The target is an E3 ubiquitin-protein ligase from Pentatominae, a subfamily of stink bugs; the sequence here may be just one domain of it. The site is a patch of loops, and the binder is a nanobody.

Target sequence: MSQIVLKCRQCRKQLLDSTISPILSGHNSVLDAKSIIYPYCDNDCEDIINSLYLEETSFPEWILSSVDEAGWKKGKVKCPKCSARVGSFDFVSGRKCKCNENVLPPLHLIKSKVDFQLIETLD

Starting nanobody: QVQLQESGGGSVQAGGSLKLSCAASGRSISDFPVGWFRQAPGQDREFVATIFRSGGTIYADSVKGRFTISRDNAKNTGYLQMNSLKPEDTAVYYCAARRYYGVAQGGLVDYWGQGTQVTVSS

A model of the two together, with the target as the first chain:
């Protein structure tokens, strides 16, 4: 089973571990490393290609704290070490994917703002 | 499929309190944000409150400080405690569950209850 670690591109702080916080597409599908590297979208789903989404019940503590401070409304996701913007959230608006098939999850990381590290397990 | 059934509505004098319940069946409400909306005669259905899966809450400004939303996942039930009721709170109250976020948008609600009447007399 592959483990993905996301790190802040600017300061390399570890942001999340996929074994604890699953990484989702904009269509609420759990992504593996191949899907992150080679994203697939049937339509003009640019948000799926450029964004990595998180599951609310698995938010890392630093993200949950930021969401709580924003009153569960809208805000930016900032690296807890260097404050670089790495994503955003919006629990109020409810935007559909450009393909009109799904409503996007409320919180995402911007793919170009993070580095990911694949950790293979020996089987 | 989720089925939602509200209860706890009724008539009360201004300043009184009521507690609404929303019993779910079919699926666990732990899978959803749970919300309450209300509709007065001749008005559009309006947002009242939402509780998220992780326990965060949002309230409409008109009820903030007076209403408290909660959930008990073990009983598969959501609640709305309504205190300091005003005649303006008179409405049919609807429980709502959704797989998608967007708390102010009733069009994103996947499942509605049948509604329970709340009447507040002056």
């Amino acid at each position: 089973m592959s483990q993905i670690v996301l790190k802040c591109r600017q300061c390399r702080k570890q942001l999340l571990d996929s074994t604890i916080s699953p990484i989702l597409s904009g269509h609420n599908s759990v992504l593996d490393a191949k899907s992150i590297i080679y994203p697939y979208c049937d339509n003009d789903c640019e948000d799926i290609i450029n964004s990595l989404y998180l599951e609310e019940t698995s938010f890392p503590e630093w993200i949950l704290s930021s969401v709580d401070e924003a009153g569960w409304k809208k805000g930016k996701v900032k690296c807890p070490k260097c404050s670089a913007r790495v994503g955003s959230f919006d629990f109020v608006s409810g935007r559909k994917c450009k393909c009109n098939e799904n409503v996007l999850p409320p919180l995402h990381l911007i793919k170009s703002k993070v580095d990911f590290q694949l950790i293979e397990t020996l089987d | 499929q989720v089925q939602l059934q509200e209860s706890g509505g009724g008539s009360v004098q201004a300043g009184g309190s009521l507690k609404l319940s929303c019993a779910a069946s079919g699926r666990s409400i732990s899978d959803f944000p749970v919300g309450w909306f209300r509709q007065a005669p001749g008005q559009d259905r309006e947002f009242v409150a939402t509780i998220f899966r992780s326990g965060g809450t949002i309230y409409a400004d008109s009820v903030k400080g007076r209403f408290t939303i909660s959930r008990d996942n073990a009983k598969n039930t959501g609640y709305l405690q309504m205190n300091s009721l005003k005649p303006e709170d008179t409405a049919v109250y609807y429980c709502a569950a959704r797989r998608y976020y967007g708390v102010a948008q009733g069009g994103l609600v996947d499942y509605w209850g049948q509604g329970t009447q709340v009447t507040v007399s002056s």

The site includes the target's acidic Glu55 and Glu56, aromatic Trp72 and Phe91, and nonpolar Val92, Val103 and Pro106. The nanobody meets it mainly through its CDR2 and CDR3 loops. Numbering runs sequentially along each chain and follows no antibody scheme.

All structures and binding effects described here are computed, not measured. Each design is made from, and compared with, the best one so far, called the template.

## Design 1: Tyr101→Arg

What does Tyr101→Arg do in the starting binder's CDR3?

Prediction: Computed binding goes down sharply. Tyr101 hydrogen-bonds to target Glu56 and rests against Glu56, Phe91 and Pro106. Arginine could in principle pair with the glutamate, but no reliable complex emerges, suggesting that charge cannot replace the ring's fit.

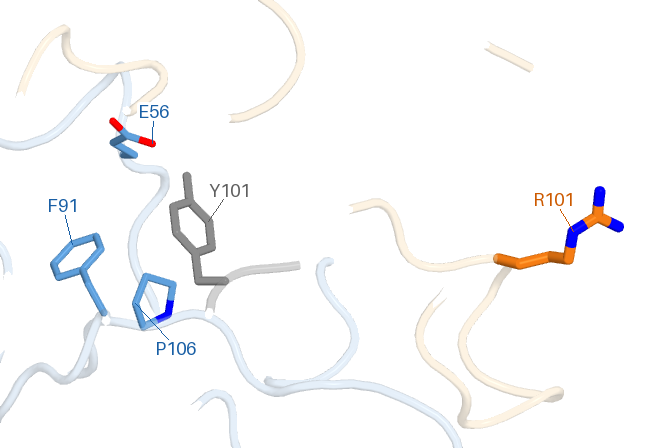
Tyr101→Arg overlaid on the template's pose, with the old side chain gray, the new one orange, and target Glu56, Phe91 and Pro106 blue. Each close-up shows one of several predicted models, with close polar atoms joined by dashes; the discussion ignores those that don't recur across predictions.

## Design 2: Tyr101→Trp and Leu108→Ile

How does the binder fare with Tyr101→Trp and Leu108→Ile?

Prediction: The pair is predicted to be strongly deleterious. Leu108 lies against target Val103 in the template, whereas the variant cannot be placed with confidence. Tryptophan may be too bulky for the tyrosine's space, though the two effects cannot be separated.

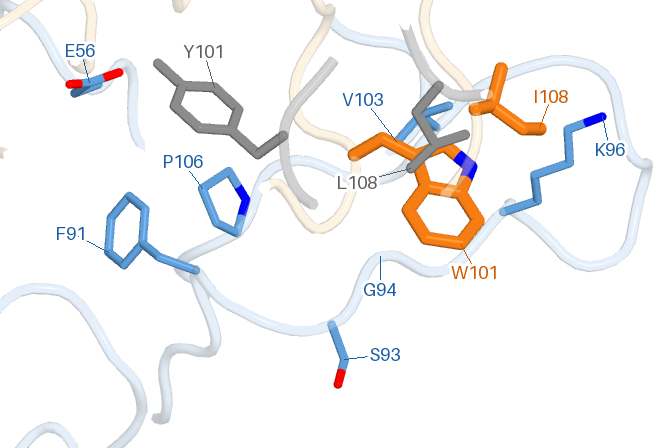
Tyr101→Trp and Leu108→Ile near target Glu56, Phe91, Val103 and Pro106.

## Design 3: Tyr100→Glu and Tyr101→Leu

What if the binder's adjacent tyrosines change together, as Tyr100→Glu and Tyr101→Leu?

Prediction: Computed binding falls steeply. Tyr100 hydrogen-bonds to target Asn102 and leans on target Val103. With both rings gone, no dependable binding mode is found, and either mutation could be responsible.

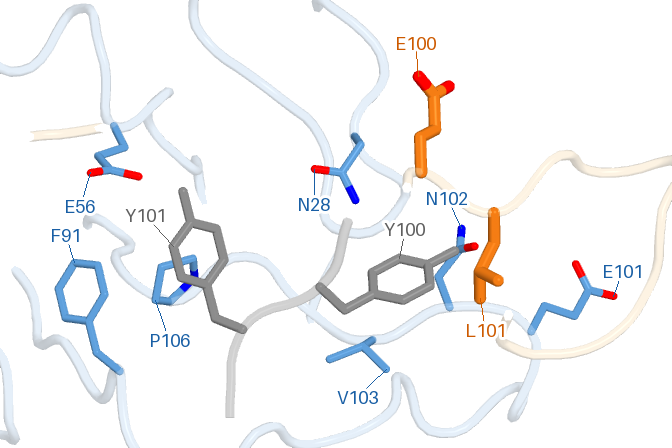
Tyr100→Glu and Tyr101→Leu overlaid on the template's pose, near target Glu56, Phe91, Asn102 and Val103.

## Design 4: Gly56→Thr

What is the effect of adding a side chain in CDR2 with Gly56→Thr?

Prediction: Computed binding goes far down. Binder Gly56 only grazes target Trp72, yet the threonine variant has no well-defined position on the target. There may be no room for a side chain, or the loop may need a backbone shape that glycine adopts most easily.

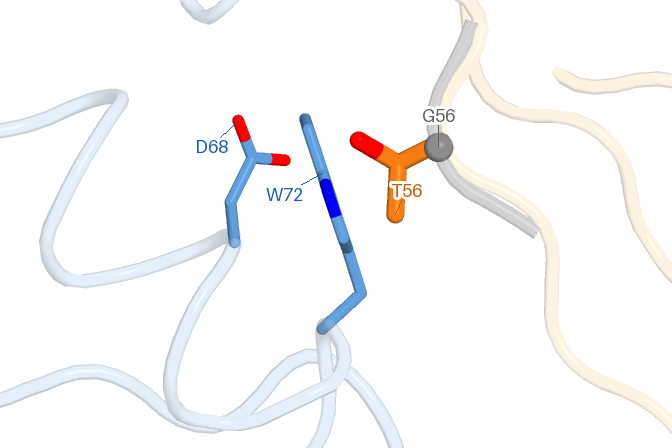
Gly56→Thr overlaid on the template's pose, beside target Asp68 and Trp72.

## Design 5: Phe52→Pro and Gly56→Asp

How do Phe52→Pro and Gly56→Asp act together in CDR2?

Prediction: They are predicted to be highly deleterious. Binder Phe52 nestles against target Trp72 and Phe91, and the variant yields no trustworthy complex. Proline removes the aromatic ring and constrains the backbone, while aspartate adds charge nearby; both may contribute.

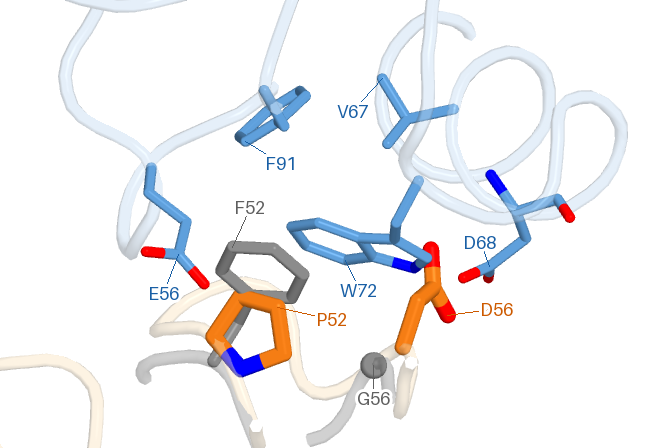
Phe52→Pro and Gly56→Asp overlaid on the template's pose, near target Asp68, Trp72 and Phe91.

## Design 6: Ser54→Tyr

What follows from Ser54→Tyr in the same binder loop?

Prediction: Computed binding drops heavily. Ser54 hydrogen-bonds to both the backbone and side chain of target Glu56 and sits against Trp72. The variant does not dock convincingly, probably because a large ring cannot fit this close polar arrangement.

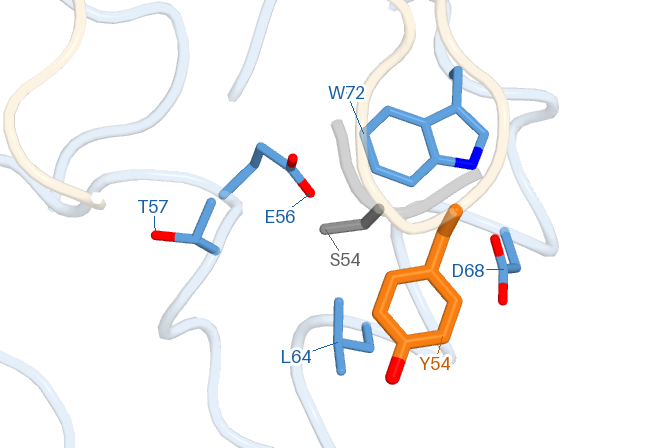
Ser54→Tyr with target Glu56, Thr57 and Trp72.

## Design 7: Arg98→Gln

What happens when Arg98→Gln removes a positive charge from CDR3?

Prediction: The mutation is predicted to be beneficial, and this design becomes the template. Neither residue makes steady contact with the target, and binder Tyr100 loses its hydrogen bond to target Asn102. The contacts do not explain the gain; an effect on loop shape is one possibility.

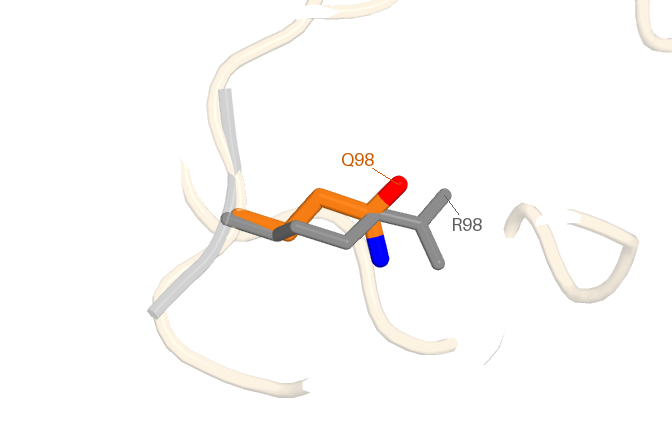
Arg98→Gln, with no target residue close enough to be drawn.

## Design 8: Val103→Ala

How does the new template respond to Val103→Ala in CDR3?

Prediction: Computed binding goes down. The binder's valine touches target Val92 and forms backbone-to-backbone hydrogen bonds with Phe91 and Val92. Alanine only brushes them, and binder Gln105 loses its bond to the backbone of target Ser93. In this template, valine may help hold the loop in place.

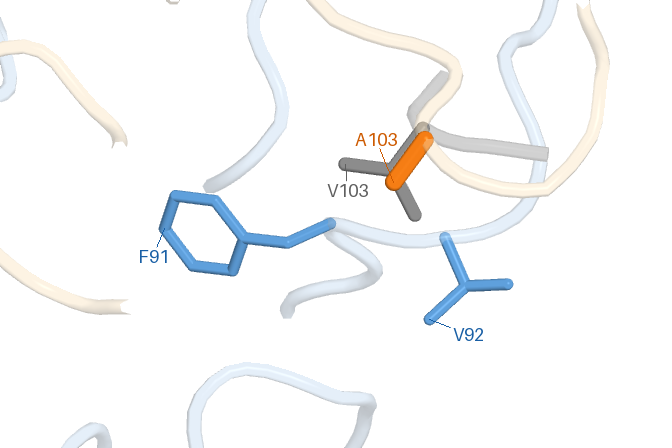
Binder Val103→Ala beside target Phe91 and Val92.

## Design 9: Phe52→Tyr

What difference does one added hydroxyl make, through Phe52→Tyr in the binder?

Prediction: It is predicted to be severely deleterious. Phenylalanine fits against target Trp72 and Phe91, but tyrosine leaves the complex unresolved. The hydroxyl may be crowded, or buried without a hydrogen-bond partner.

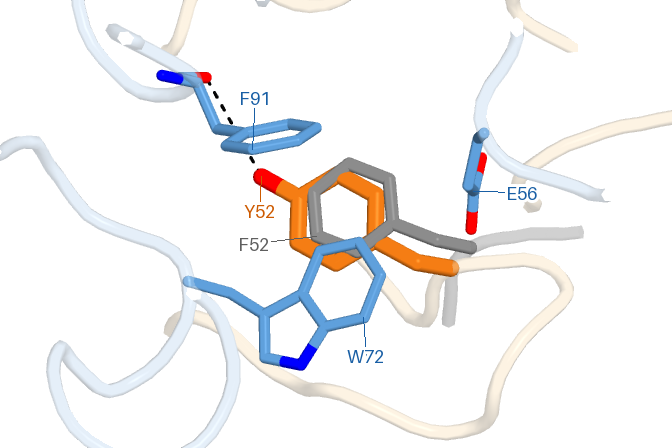
Phe52→Tyr with target Glu56, Trp72 and Phe91.

## Design 10: Arg53→Met and Tyr101→Asp

What comes of combining Arg53→Met in CDR2 with Tyr101→Asp in CDR3?

Prediction: Computed binding goes down by a wide margin. Binder Arg53 forms a salt bridge with target Glu55, bonds through its backbone to Glu56 and touches Thr57. Methionine cannot form that bridge, and aspartate would bring negative charge near target Glu56. No credible pose remains, and neither mutation can be singled out.

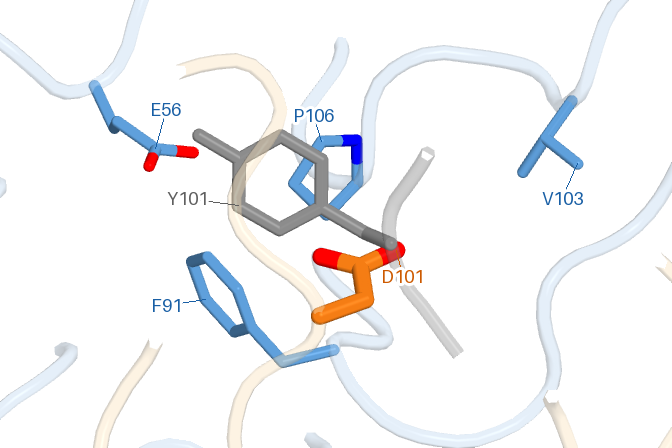
Tyr101→Asp with target Glu56, Phe91, Val103 and Pro106.

## Design 11: Tyr101→Leu

What does the binder mutation Tyr101→Leu do on its own?

Prediction: A large deleterious effect is expected. Leucine gives up tyrosine's hold on target Glu56 and Pro106 and merely skims Phe91 and Val92. Binder Val103 and Gln105 lose their bonds to the backbone of target Phe91 and Ser93, respectively. Meanwhile, binder Arg99 and Tyr100 reach target Asn28, and Tyr100 meets target Leu104, which suggests a displaced loop. New contacts need not mean a better design.

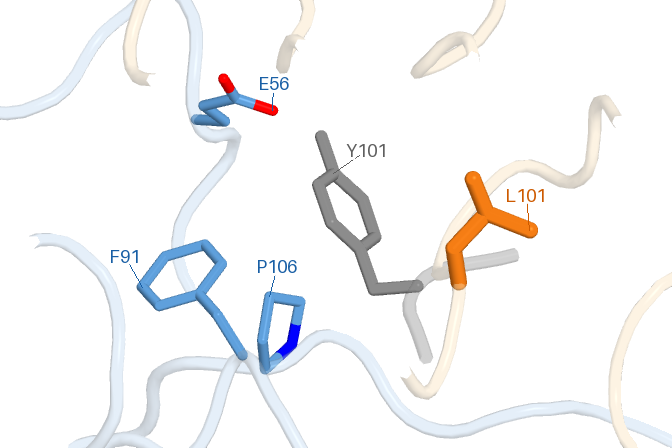
Tyr101→Leu with target Glu56, Phe91 and Pro106.

## Design 12: Tyr101→Phe

And Tyr101→Phe, which keeps the binder's ring without its hydroxyl?

Prediction: Computed binding again goes down sharply. Phenylalanine lies against target Glu56, Pro105 and Pro106, but the hydrogen bond to Glu56 and the packing with Phe91 disappear. So does binder Val103's backbone bond to Phe91. The hydroxyl appears to position the ring and the loop around it.

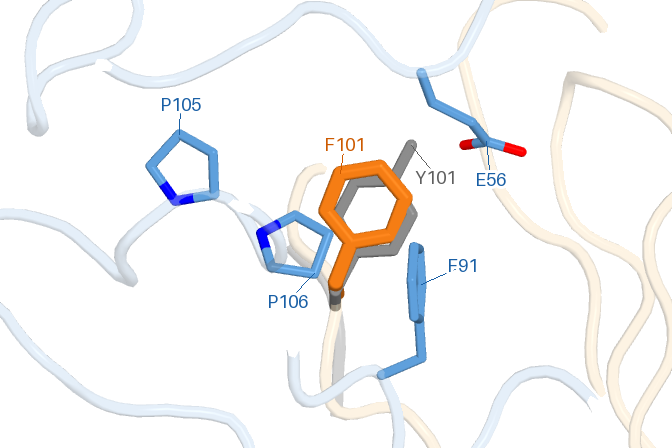
Tyr101→Phe with target Glu56, Phe91, Pro105 and Pro106.

## Design 13: Thr57→Ser and Gly102→Met

Where do Thr57→Ser in CDR2 and Gly102→Met in CDR3 lead?

Prediction: Together they are predicted to be strongly deleterious. Binder position 57 grazes target Gly71 and Trp72 either way. Gly102 lightly touches the target from Phe91 to Gly94, while methionine brushes only Val92. Binder Tyr101 loses its grip on target Glu56, and binder Val103 its backbone bond to Phe91. Methionine's bulk is a plausible cause, but it is not tested alone.

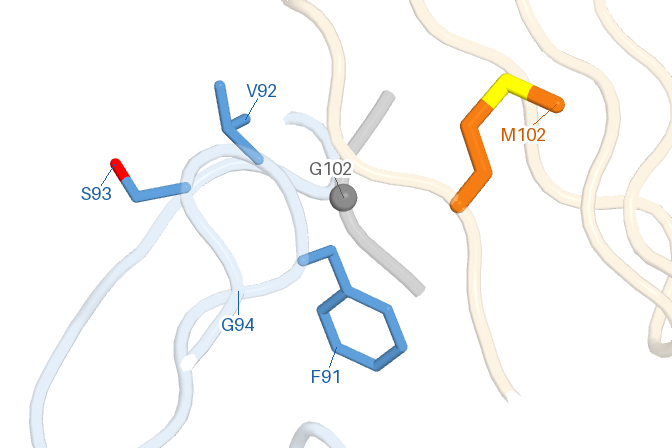
Gly102→Met beside target Phe91, Val92, Ser93 and Gly94.

## Design 14: Tyr100→Arg and Val103→Ala

What results from pairing Tyr100→Arg with Val103→Ala in CDR3?

Prediction: Computed binding goes up, and both mutations join Gln98 in the template. Arg100 rests on target Val103, as tyrosine does. Binder Ala103 keeps the backbone bond to target Phe91 but not valine's contacts with Val92. Binder Ser54 gains packing against target Trp72, while Gln105 loses its bond to target Ser93.

Since Val103→Ala alone lowers computed binding, arginine seems to make the difference when alanine is present. Attraction to nearby target Glu101 is conceivable, but no salt bridge appears, and the contacts leave the reason open.

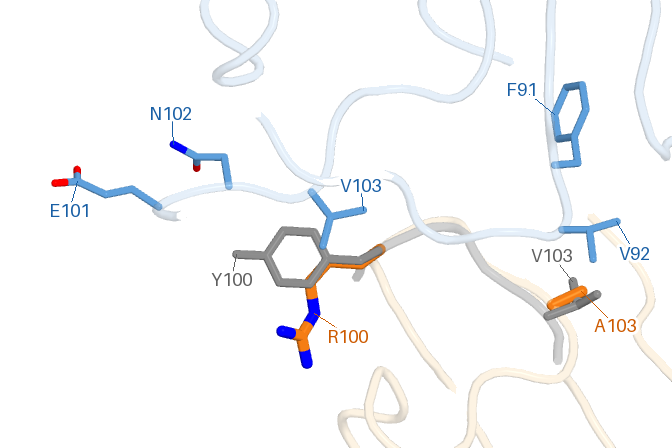
Binder Tyr100→Arg and Val103→Ala with target Phe91, Val92, Glu101, Asn102 and Val103.

## Design 15: Pro33→Leu

What does Pro33→Leu do in the binder's CDR1?

Prediction: It is predicted to be beneficial and is carried into the template. Neither residue steadily touches the target. Elsewhere, binder Gln105 trades its packing against target Ser93 for hydrogen bonds to the backbone of Val92 and Ser93. Leucine may act indirectly, by adjusting how CDR3 sits.

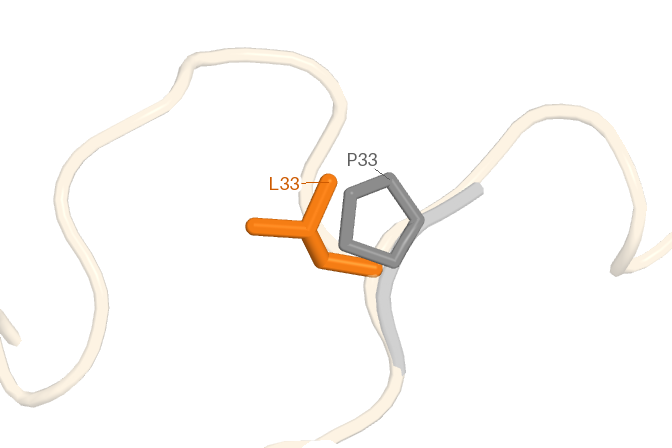
Pro33→Leu, with no target residue near enough to be shown.

## Design 16: Ser54→Gly

What if Ser54→Gly removes a small side chain from CDR2?

Prediction: Computed binding plunges. Serine's hydrogen bonds to target Glu56 and packing with Trp72 give way to faint contact with Glu56 and Thr57. Binder Arg53 also stops packing against target Thr57. Taken with the tyrosine result, this suggests the position needs a small side chain that can hydrogen-bond.

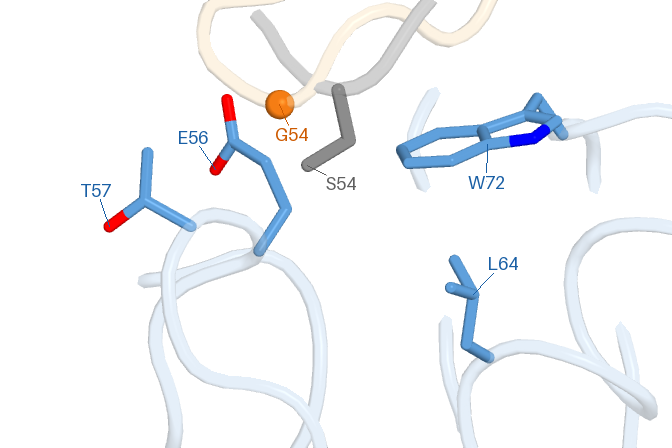
Ser54→Gly with target Glu56, Thr57 and Trp72.

## Design 17: Ile58→Phe and Gln105→Leu

How do Ile58→Phe in CDR2 and Gln105→Leu in CDR3 compare with the template?

Prediction: The pair is predicted to be roughly neutral, and the template stays. Binder position 58 keeps contact with target Lys73 and exchanges Trp72 for Val92. Leu105 rests on target Ser93 in place of glutamine's hydrogen bonds. Binder Arg53 loses packing with target Glu56, and Ser54 its bond to that residue's backbone, but framework Lys64 is no longer near the like-charged target Lys73. Gains and losses may cancel.

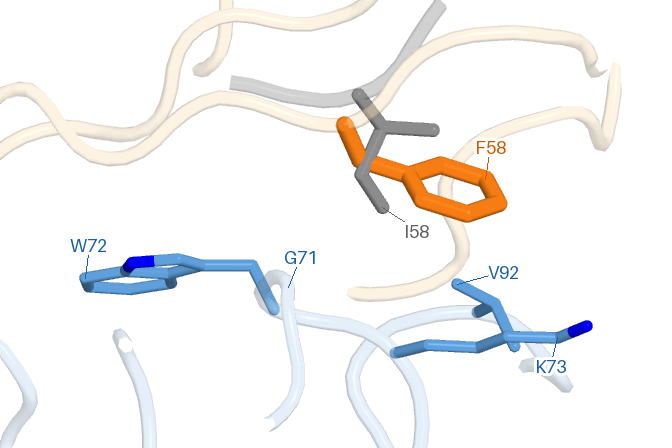
Ile58→Phe with target Gly71, Trp72, Lys73 and Val92.

## Design 18: Gly56→Asp

What does Gly56→Asp do by itself in CDR2?

Prediction: Computed binding goes down steeply. Glycine's light touch on target Trp72 gives way to a complex that cannot be modelled reliably. Repulsion from target Asp68 could contribute, but uncharged threonine also fares very poorly, so space or backbone shape is the likelier common cause.

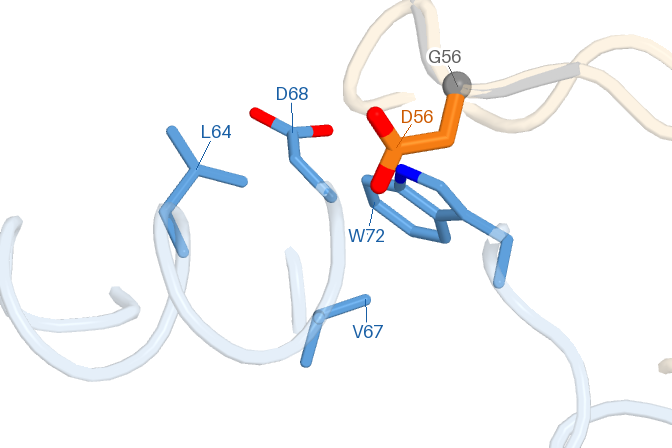
Gly56→Asp overlaid on the template's pose, near target Leu64, Val67, Asp68 and Trp72.

## What the predictions favor

The best overall is Design 15, which carries Pro33→Leu, Arg98→Gln, Tyr100→Arg and Val103→Ala. Its computed binding is far better than the starting nanobody's, and its interface is modelled with confidence.

Final nanobody: QVQLQESGGGSVQAGGSLKLSCAASGRSISDFLVGWFRQAPGQDREFVATIFRSGGTIYADSVKGRFTISRDNAKNTGYLQMNSLKPEDTAVYYCAAQRRYGAAQGGLVDYWGQGTQVTVSS

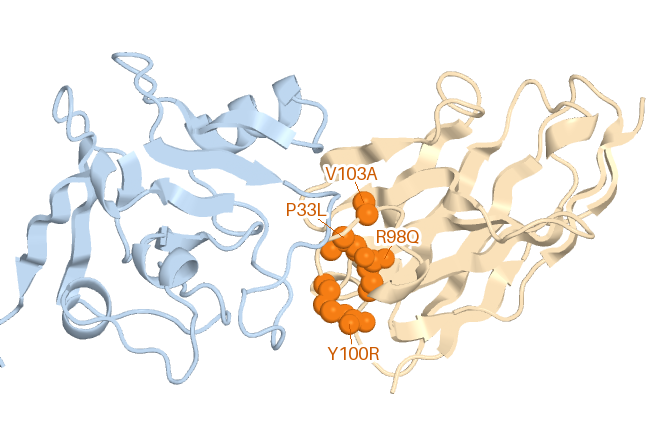
The whole final complex, with the target pale blue, the binder pale orange and the side chains that differ from the start as orange spheres.

The predictions favor a binder that holds target Glu56 from two loops, with a small hydroxyl side chain at position 54 and a tyrosine, both ring and hydroxyl, at 101. They also favor phenylalanine at 52, against target Trp72 and Phe91. Around this core, binder Arg53 pairs with target Glu55, Arg100 and Leu108 cover target Val103, and the Ala103 backbone and Gln105 bond to the target backbone from Phe91 to Ser93.

The predicted gains lie outside that core: leucine at binder position 33, glutamine at 98, and arginine at 100 together with alanine at 103. Positions 58 and 105 tolerate a joint change to phenylalanine and leucine. The predictions argue against replacing binder Phe52, Ser54 or Tyr101, even with similar residues, against alanine at 103 on its own, and against adding a side chain at Gly56 or, less certainly, Gly102.